# Editing a minibinder against bacterial tRNA-specific adenosine deaminase

The target is a bacterial tRNA-specific adenosine deaminase.

Target sequence: MDFTYFMELAFREARKAFEAGEVPVGAVVLDASSHVVGRGYNQVETLSDATAHAEIIALTAAMATLGNKYLNDCTLVVTLEPCPMCAGAIVNAKVGRVVFGAYDPKMGAAGSVLNVTGCRALNHQPEVFGGIMEARAQGLLQDFFAELRRKVR

Starting binder: QFLNLNEDEIEELVEIMKEWIEYAEKTGIEMSPEEKKLAGKSPEEMAEVLKEMQKDPEAMQRLFQGMAEMSEKGYNFFPQ

The two are predicted to dock like this:
């Protein structure tokens, strides 16, 4: 399956975060027919809520849209590797597939720092694909932090 | 059969393709044959081309492959 189009949808969500001065992470959730049933972008500063990550917002929206607490036939597409909190939410919601862009060497919990999504001791393991449009995902983050450095002058 | 985009999804793809075509035109990056079919068209014309193109899953895959290749060549700027 080619995830390029769906990652571009996640990048358009991440652009909203960038424009709001948030770390530019965006996410979409696809149903079994590849229609978008949830969207989210990082809103930690906007909502004064350290848990307001793109994945949490997108997963919550998808569960509401489908009327289901479980997302077994869904794909989460996110621009950055999920952190431990979001990886735990992915397991709890029994998300069928996770697709991510940039690896996160500081907080990544889909293999980089921890492997919560692949932890066999847990009751669910999603299928995981990382590095999708990785250069574009890395560049967006780099642009954000470069912009932040200019403002600190 | 991989994609069956509805009207709203086609409109979103049109917006995406407009941005990518504009980038390619500004920078001189070679567009794929599928991207070239969309260049110079109105949003309504692009929508019709894309509706027809999605009847051929291989054509849609080639369109998205062209986007991925353009991204590798540097499409990653963010206005600001």
């Amino acid at each position: 399956m080619d995830f390029t189009y769906f990652m571009e949808l996640a990048f358009r969500e991440a652009r909203k975060a960038f424009e709001a001065g948030e770390v530019p992470v965006g996410a979409v959730v696809l149903d079994a027919s590849s229609h978008v049933v949830g969207r989210g972008y990082n809103q930690v500063e906007t909502l004064s809520d350290a848990t307001a990550h793109a994945e949490i917002i997108a997963l919550t929206a998808a569960m509401a849209t489908l009327g289901n607490k479980y997302l077994n036939d869904c794909t989460l597409v996110v621009t950055l590797e999920p952190c431990p909190m979001c990886a735990g939410a992915i397991v709890n919601a029994k998300v069928g597939r996770v697709v991510f862009g940039a690896y996160d060497p500081k907080m990544g919990a889909a293999g980089s720092v921890l492997n919560v999504t692949g932890c066999r001791a847990l009751n669910h393991q999603p299928e995981v694909f990382g590095g999708i449009m990785e250069a574009r995902a890395q560049g967006l983050l780099q642009d954000f932090f470069a912009e932040l450095r200019r403002k600190v002058r | 059969q991989f994609l069956n985009l509805n009207e709203d999804e086609i409109e979103e793809l049109v917006e995406i393709m407009k941005e990518w075509i504009e980038y390619a035109e500004k920078t001189g990056i070679e567009m794929s044959p599928e991207e070239k079919k969309l260049a110079g068209k109105s949003p309504e014309e692009m929508a019709e081309v894309l509706k027809e193109m999605q009847k051929d899953p291989e054509a849609m895959q080639r369109l998205f492959q062209g986007m991925a290749e353009m991204s590798e060549k540097g499409y990653n700027f963010f206005p600001q």

Every structure and every effect on binding described here comes from computation rather than experiment.

## 1. Positions 12, 13 and 19

The first mutant changes the binder's E to W at position 12, L to F at position 13 and E to N at position 19, all in helix 1. E12 touches target L9 and forms salt bridges with target R12 and R39, L13 rests on target Y5, and E19 pairs with target R12 and R15.

The mutant is expected to be a much weaker binder, so the starting design remains the incumbent. It cannot be placed reliably on the target. Removing two acids that face arginines is a plausible cause, though the added bulk may also matter.

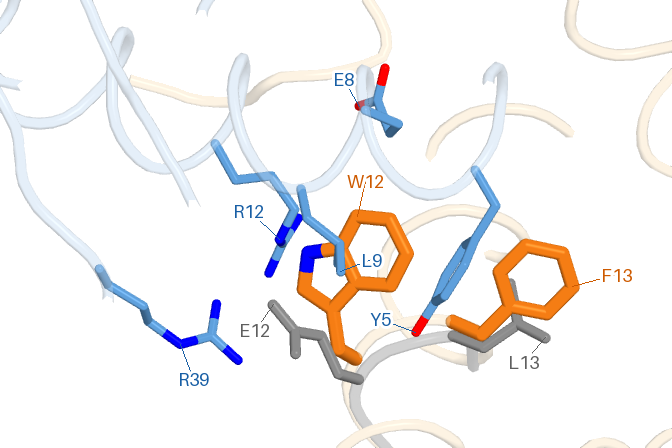
E to W at position 12 and L to F at position 13, overlaid on the incumbent's pose, with old side chains gray, new ones orange and target Y5, L9, R12 and R39 blue. The close-ups each come from a single predicted structure, whose polar contacts are dashed; the text counts only contacts that most of the models share.

## 2. Position 68

The edit is A to R at position 68, in helix 4, where the alanine just grazes target T4. The result is a far poorer predicted binder and is dropped. With no dependable pose, one can only guess that the long arginine fits badly among its current neighbors.

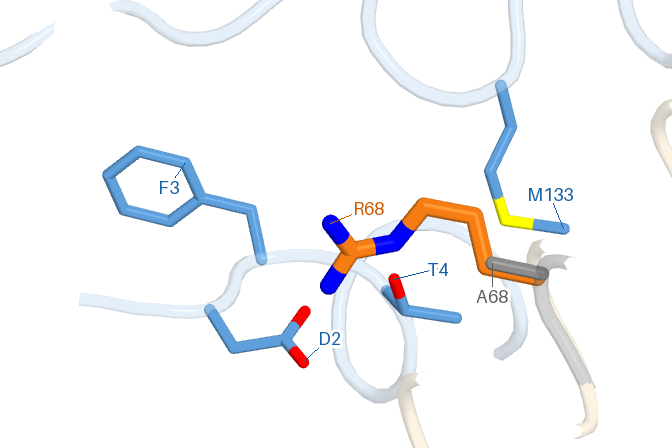
A to R at position 68, overlaid on the incumbent's pose near target D2, T4 and M133.

## 3. Position 29

I to Q at position 29 alters a loop residue with no consistent target contact. This mutant is expected to be a much weaker binder, and the incumbent stays. Its placement is uncertain, and contacts do not explain the loss. The isoleucine may support the binder's own fold.

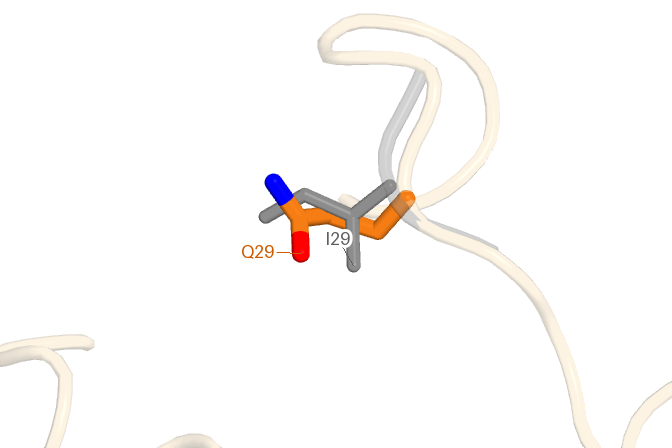
I to Q at position 29, overlaid on the incumbent's pose, with no target residue near enough to draw.

## 4. Positions 3, 9 and 78

Here the edits are L to Q at position 3, E to H at position 9 and F to G at position 78. Binder L3 brushes target F6 and S34, E9 hydrogen bonds to target H35, and F78 lies against target R15 and L140.

Together they give a far poorer predicted binder, which is discarded. No convincing pose emerges. Contacts near both ends of the binder chain are disturbed at once, so no single edit can be blamed.

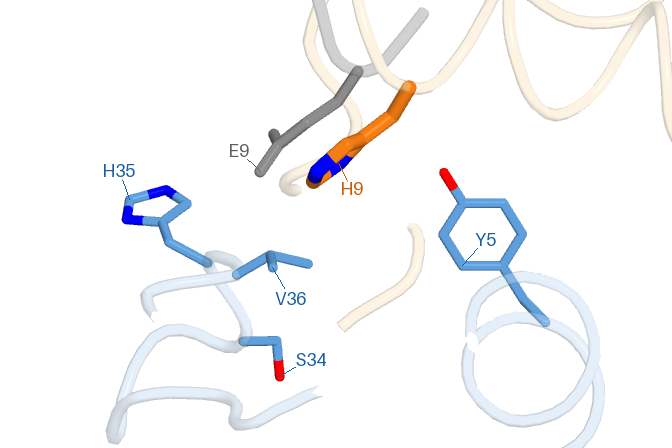
E to H at position 9, with target Y5, S34, H35 and V36.

## 5. Position 13

L to M at position 13 replaces the helix 1 leucine that rests on target Y5. The mutant is expected to be a much stronger binder and becomes the incumbent.

M13 keeps the contact with target Y5. Nearby, binder E12, I16 and W20 gain packing against target R12, L9 and T4 respectively, although E19 loses its bridge to target R12 and M67 leaves target E8. The flexible, unbranched methionine probably molds to the tyrosine ring and lets the helix settle more snugly.

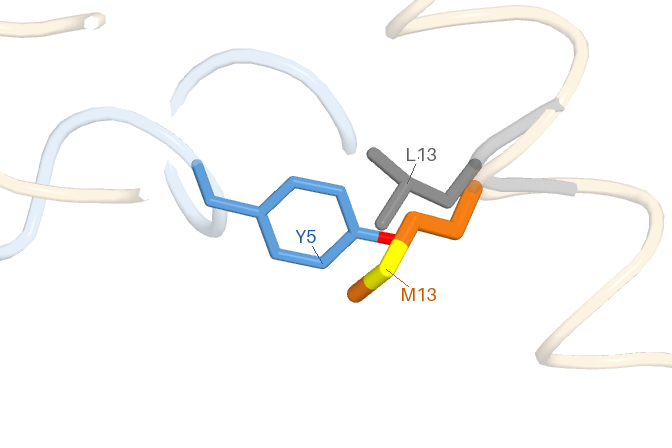
L to M at position 13, beside target Y5.

## 6. Position 15

The edit is E to Q at position 15, where the helix 1 glutamate lies against target R12 and forms a salt bridge with it. This is a poorer predicted binder and is not kept. Q15 only skims the arginine. Since glutamine is about the same size as glutamate, the missing charge is the likely cause.

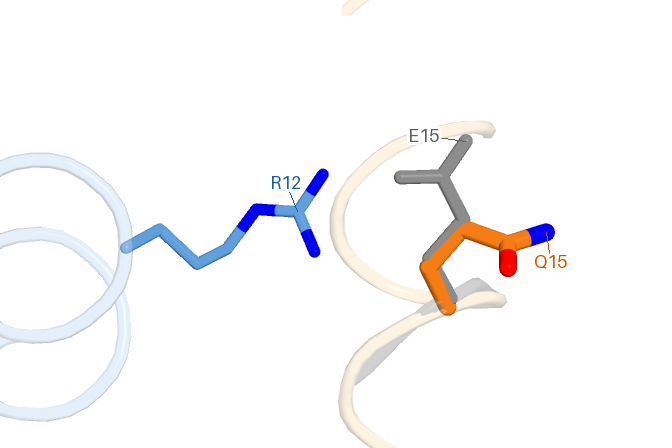
E to Q at position 15, beside target R12.

## 7. Position 20

W to M at position 20 replaces a helix 1 tryptophan that contacts target T4, E8 and M133 and hydrogen bonds to that E8. A far poorer predicted binder results, and the incumbent stands.

M20 finds no consistent partner and the pose shifts. Binder E12 and I16 lose their recently gained packing, while E19 regains target R12 and F64 reaches target D2. In this background, the large ring seems to help hold the binder in position.

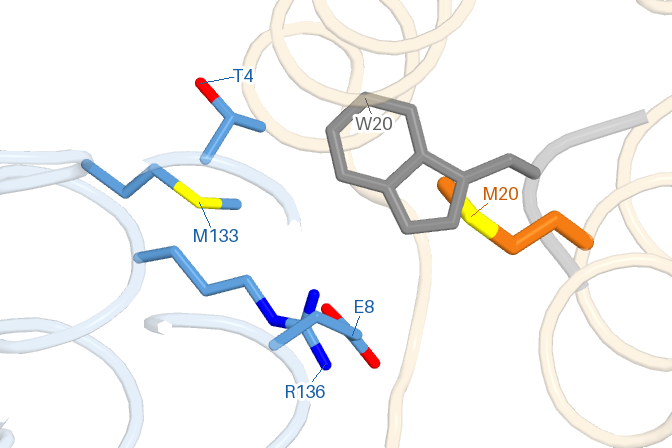
W to M at position 20, with target T4, E8, M133 and R136.

## 8. Positions 9, 68 and 79

This mutant combines E to L at position 9, A to K at position 68 and P to Q at position 79. Binder E9 hydrogen bonds to target H35, A68 grazes target D2 and T4, and P79 has no regular contact.

It is expected to be a much weaker binder and is set aside. Its pose is unresolved. Leucine's side chain cannot hydrogen bond to the histidine, which may contribute, but the edits are not separated.

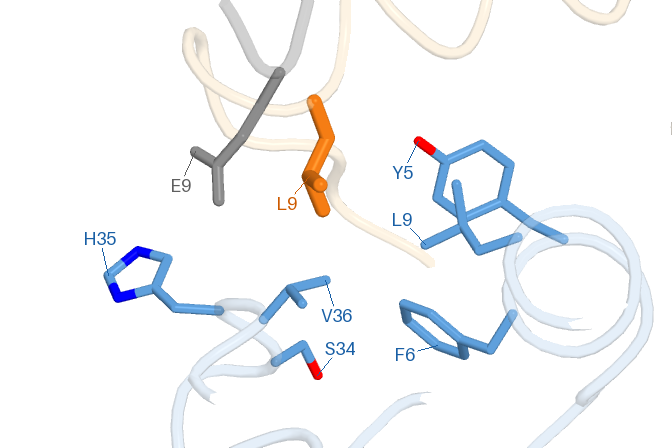
E to L at position 9, with target Y5, L9, H35 and V36.

## 9. Positions 12, 13 and 15

The edits are E to W at position 12, M to W at position 13 and E to Q at position 15. Both glutamates pair with target R12, E12 also pairs with target R39, and M13 sits on target Y5.

The incumbent holds, as this is a far poorer predicted binder. It has no reliable placement. The glutamine is already unfavorable alone, and the tryptophans probably add crowding while removing another negative charge.

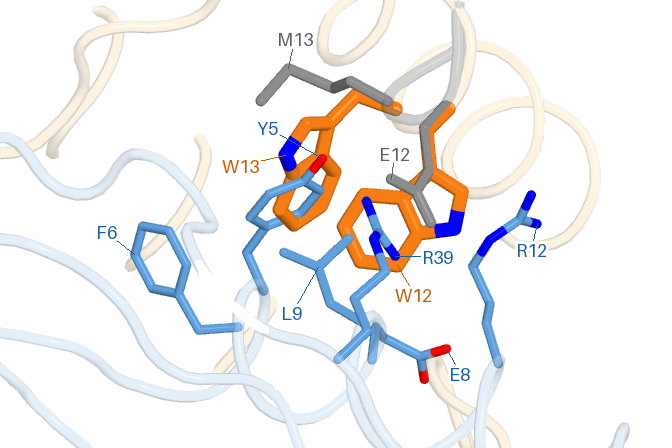
E to W at position 12 and M to W at position 13, overlaid on the incumbent's pose near target Y5, L9, R12 and R39.

## 10. Positions 13 and 67

M to Y at position 13 comes with M to E at position 67. These methionines, from helices 1 and 4, both press against target Y5. The mutant is expected to be a much weaker binder and goes no further. No trustworthy pose is found. A rigid ring and a new charge may each disrupt the nonpolar packing around the target tyrosine.

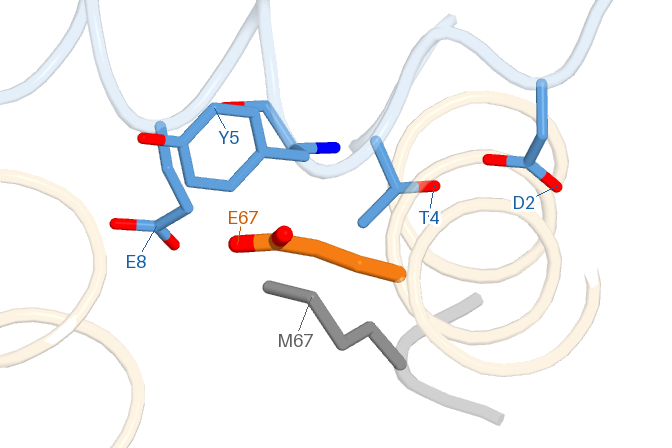
M to E at position 67, overlaid on the incumbent's pose near target D2, T4, Y5 and E8.

## 11. Positions 15 and 19

The mutant carries E to Y at position 15 and E to Q at position 19. Binder E15 bridges to target R12, while E19 bridges to target R15 and lies near the like-charged target E8.

This far poorer predicted binder is not retained. Its position on the target is unclear, but losing two salt bridges presumably outweighs any relief from repulsion.

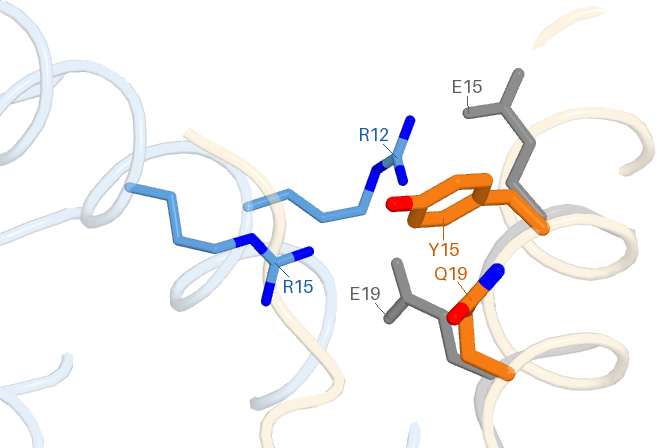
E to Y at position 15 and E to Q at position 19, overlaid on the incumbent's pose near target R12 and R15.

## 12. Positions 12, 64 and 77

The edits are E to D at position 12, F to Q at position 64 and F to Y at position 77. Binder E12 engages target L9, R12 and R39, F64 in helix 4 covers target Y5 and F6, and F77 brushes target R136. The mutant is expected to be a weaker binder, leaving the incumbent in place.

D12 keeps both salt bridges, but binder E15 loses its own. Q64 only skims target D2 and F6. Y77 meets target A135, and the binder's N-terminus gains contacts with target Y5, F6 and H35. These gains apparently fail to repay the lost aromatic packing and salt bridge.

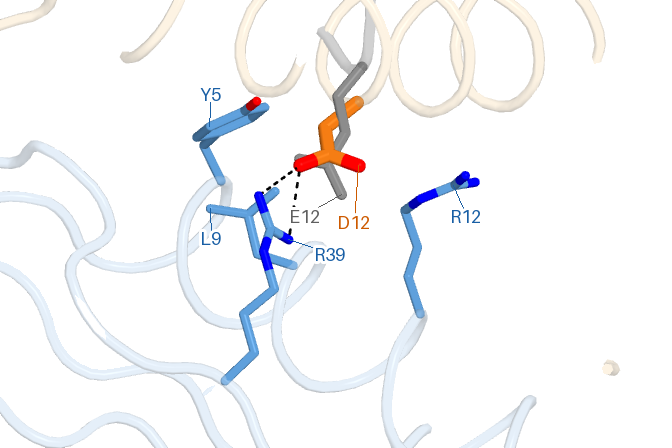
E to D at position 12, with target Y5, L9, R12 and R39.

## 13. Positions 5, 49 and 78

This mutant has L to F at position 5, V to I at position 49 and F to L at position 78. In the incumbent, loop residues L5 and F78 lightly touch target H35 and R136 respectively, and V49 in helix 3 has no regular target contact.

It is a better predicted binder, and all three edits carry forward. F5 now lies against target F6 and S34, whereas I49 and L78 make no lasting contact. The new aromatic packing is the most visible explanation, though no mutant isolates it.

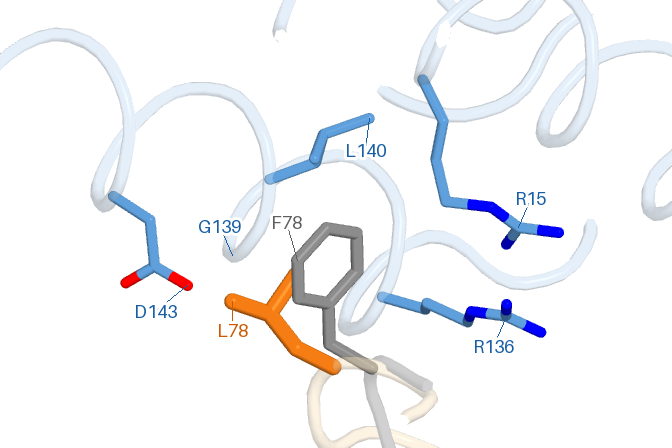
F to L at position 78, with target R15, R136 and L140.

## 14. Positions 16 and 71

I to K at position 16 is paired with S to Q at position 71. Binder I16 nestles among target Y5, E8, L9 and R12, while S71 in helix 4 grazes target M133.

The pair yields a far poorer predicted binder and is dropped. The pose is uncertain. Partly burying a lysine beside a target arginine is probably costly, although the glutamine cannot be cleared.

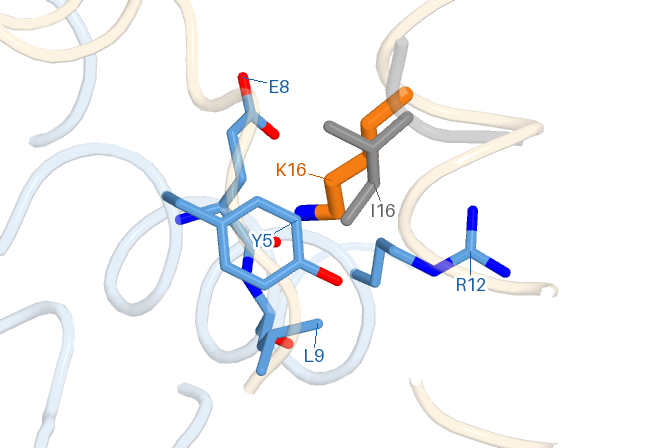
I to K at position 16, overlaid on the incumbent's pose near target Y5, E8, L9 and R12.

## 15. Position 9

E to F at position 9 replaces a glutamate that rests against target H35 and hydrogen bonds to both it and the backbone of target V36. The mutant is expected to be a much weaker binder, so E9 stays. No credible pose remains. Phenylalanine's ring can make neither bond, and the earlier mutants containing histidine or leucine here also fit a need for glutamate's polar contacts.

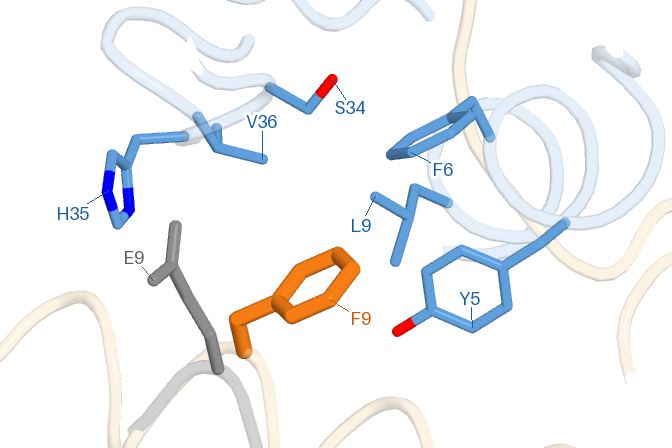
E to F at position 9, overlaid on the incumbent's pose near target S34, H35 and V36.

## 16. Positions 20, 68 and 77

The edits are W to M at position 20, A to R at position 68 and F to G at position 77. Binder W20 contacts target T4, E8 and M133, A68 grazes target D2 and T4, and F77 has no consistent partner. The combination is expected to be a stronger binder and takes over as incumbent.

M20 touches target E8. R68 forms a salt bridge with target D2 and a hydrogen bond to target T4, and G77 makes a backbone hydrogen bond with target R15. Binder E19 also regains its bridge to target R12.

The first two edits were each strongly unfavorable alone, in earlier backgrounds. Perhaps the smaller methionine makes room for the arginine, which in turn replaces the tryptophan's hold on target T4. The glycine or the intervening edits could also be responsible.

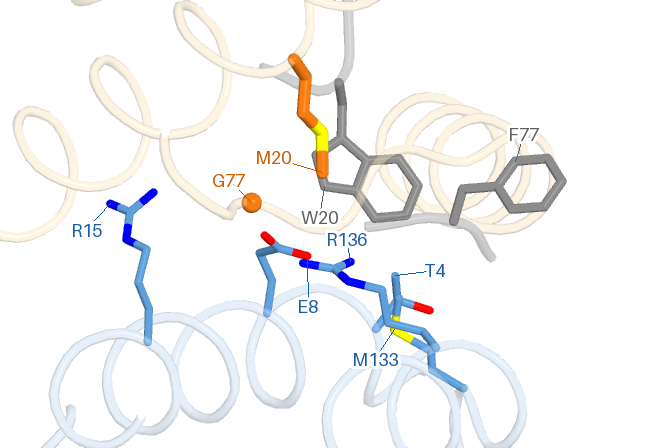
W to M at position 20 and F to G at position 77, with target T4, E8, R15, M133 and R136.

## 17. Positions 2 and 16

F to P at position 2 accompanies I to V at position 16. Binder F2 is a loop residue without regular target contact, and I16 sits against target Y5, E8 and R12.

A better predicted binder results, and it becomes the incumbent. P2 stays clear of the target, while V16 retains target Y5 and R12. The contacts do not explain the gain, though a smaller nonpolar residue may fit more easily.

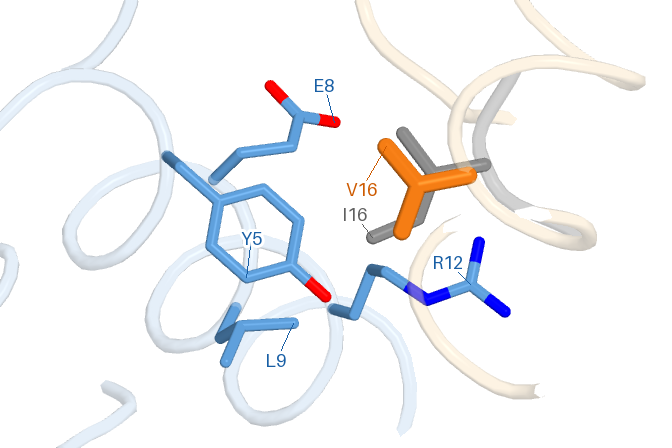
I to V at position 16, with target Y5, E8, L9 and R12.

## 18. Positions 5, 68 and 76

This mutant combines F to M at position 5, R to W at position 68 and N to I at position 76. Binder F5 lies on target Y5 and F6, R68 bonds to target D2 and T4, and N76 has a backbone hydrogen bond with target R136.

It is expected to be a much weaker binder and is not adopted. M5 loses contact, and W68 turns to target I132 and M133. I76 keeps the backbone bond and adds packing against target R136, G139 and D143. The added nonpolar contact seemingly cannot replace the aromatic packing and polar bonds.

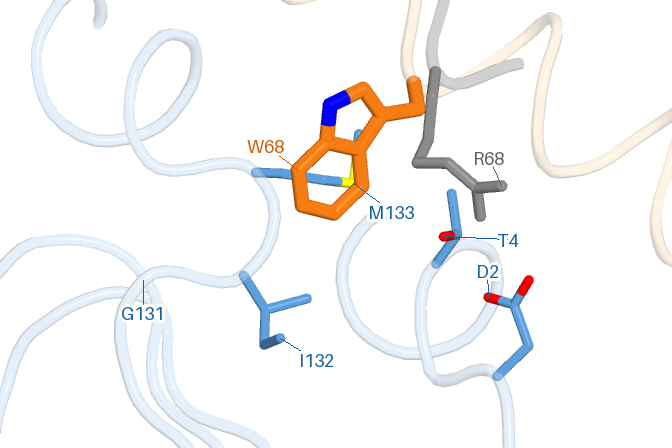
R to W at position 68, with target D2, T4, I132 and M133.

## The overall best design

Mutant 17 is the best overall and a far better predicted binder than the start. It accumulates P2, F5, M13, V16, M20, I49, R68, G77 and L78.

Final sequence: QPLNFNEDEIEEMVEVMKEMIEYAEKTGIEMSPEEKKLAGKSPEEMAEILKEMQKDPEAMQRLFQGMREMSEKGYNGLPQ

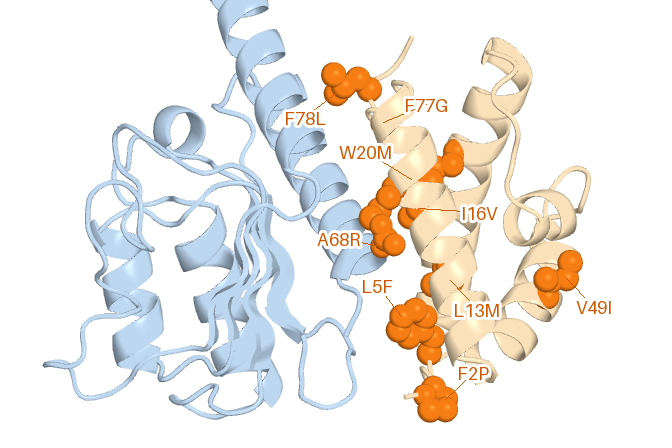
The final complex, with the target pale blue, the binder pale orange and side chains that differ from the start as orange spheres.

## What this target wants from a binder

The predictions favor an acidic stripe along binder helix 1. Glutamates at positions 12, 15 and 19 meet target R39, R12 and R15, while E9 hydrogen bonds to target H35. Beside that stripe, they favor nonpolar side chains around target Y5: aromatic F5 and F64, flexible M13 and M67, and compact V16.

At the edges, binder R68 suits target D2 and T4, but is favored only in designs that also carry M20 and G77. The binder's C-terminal loop adds backbone hydrogen bonds from positions 76 and 77 to target R136 and R15, and in the final model L78 lies against target R15, F18 and L140.

The predictions argue against neutralizing the helix 1 glutamates or shrinking binder W20 on its own. Combined edits also suggest avoiding aromatic rings at binder positions 12 and 13, and charged or polar side chains at positions 16, 64 and 67.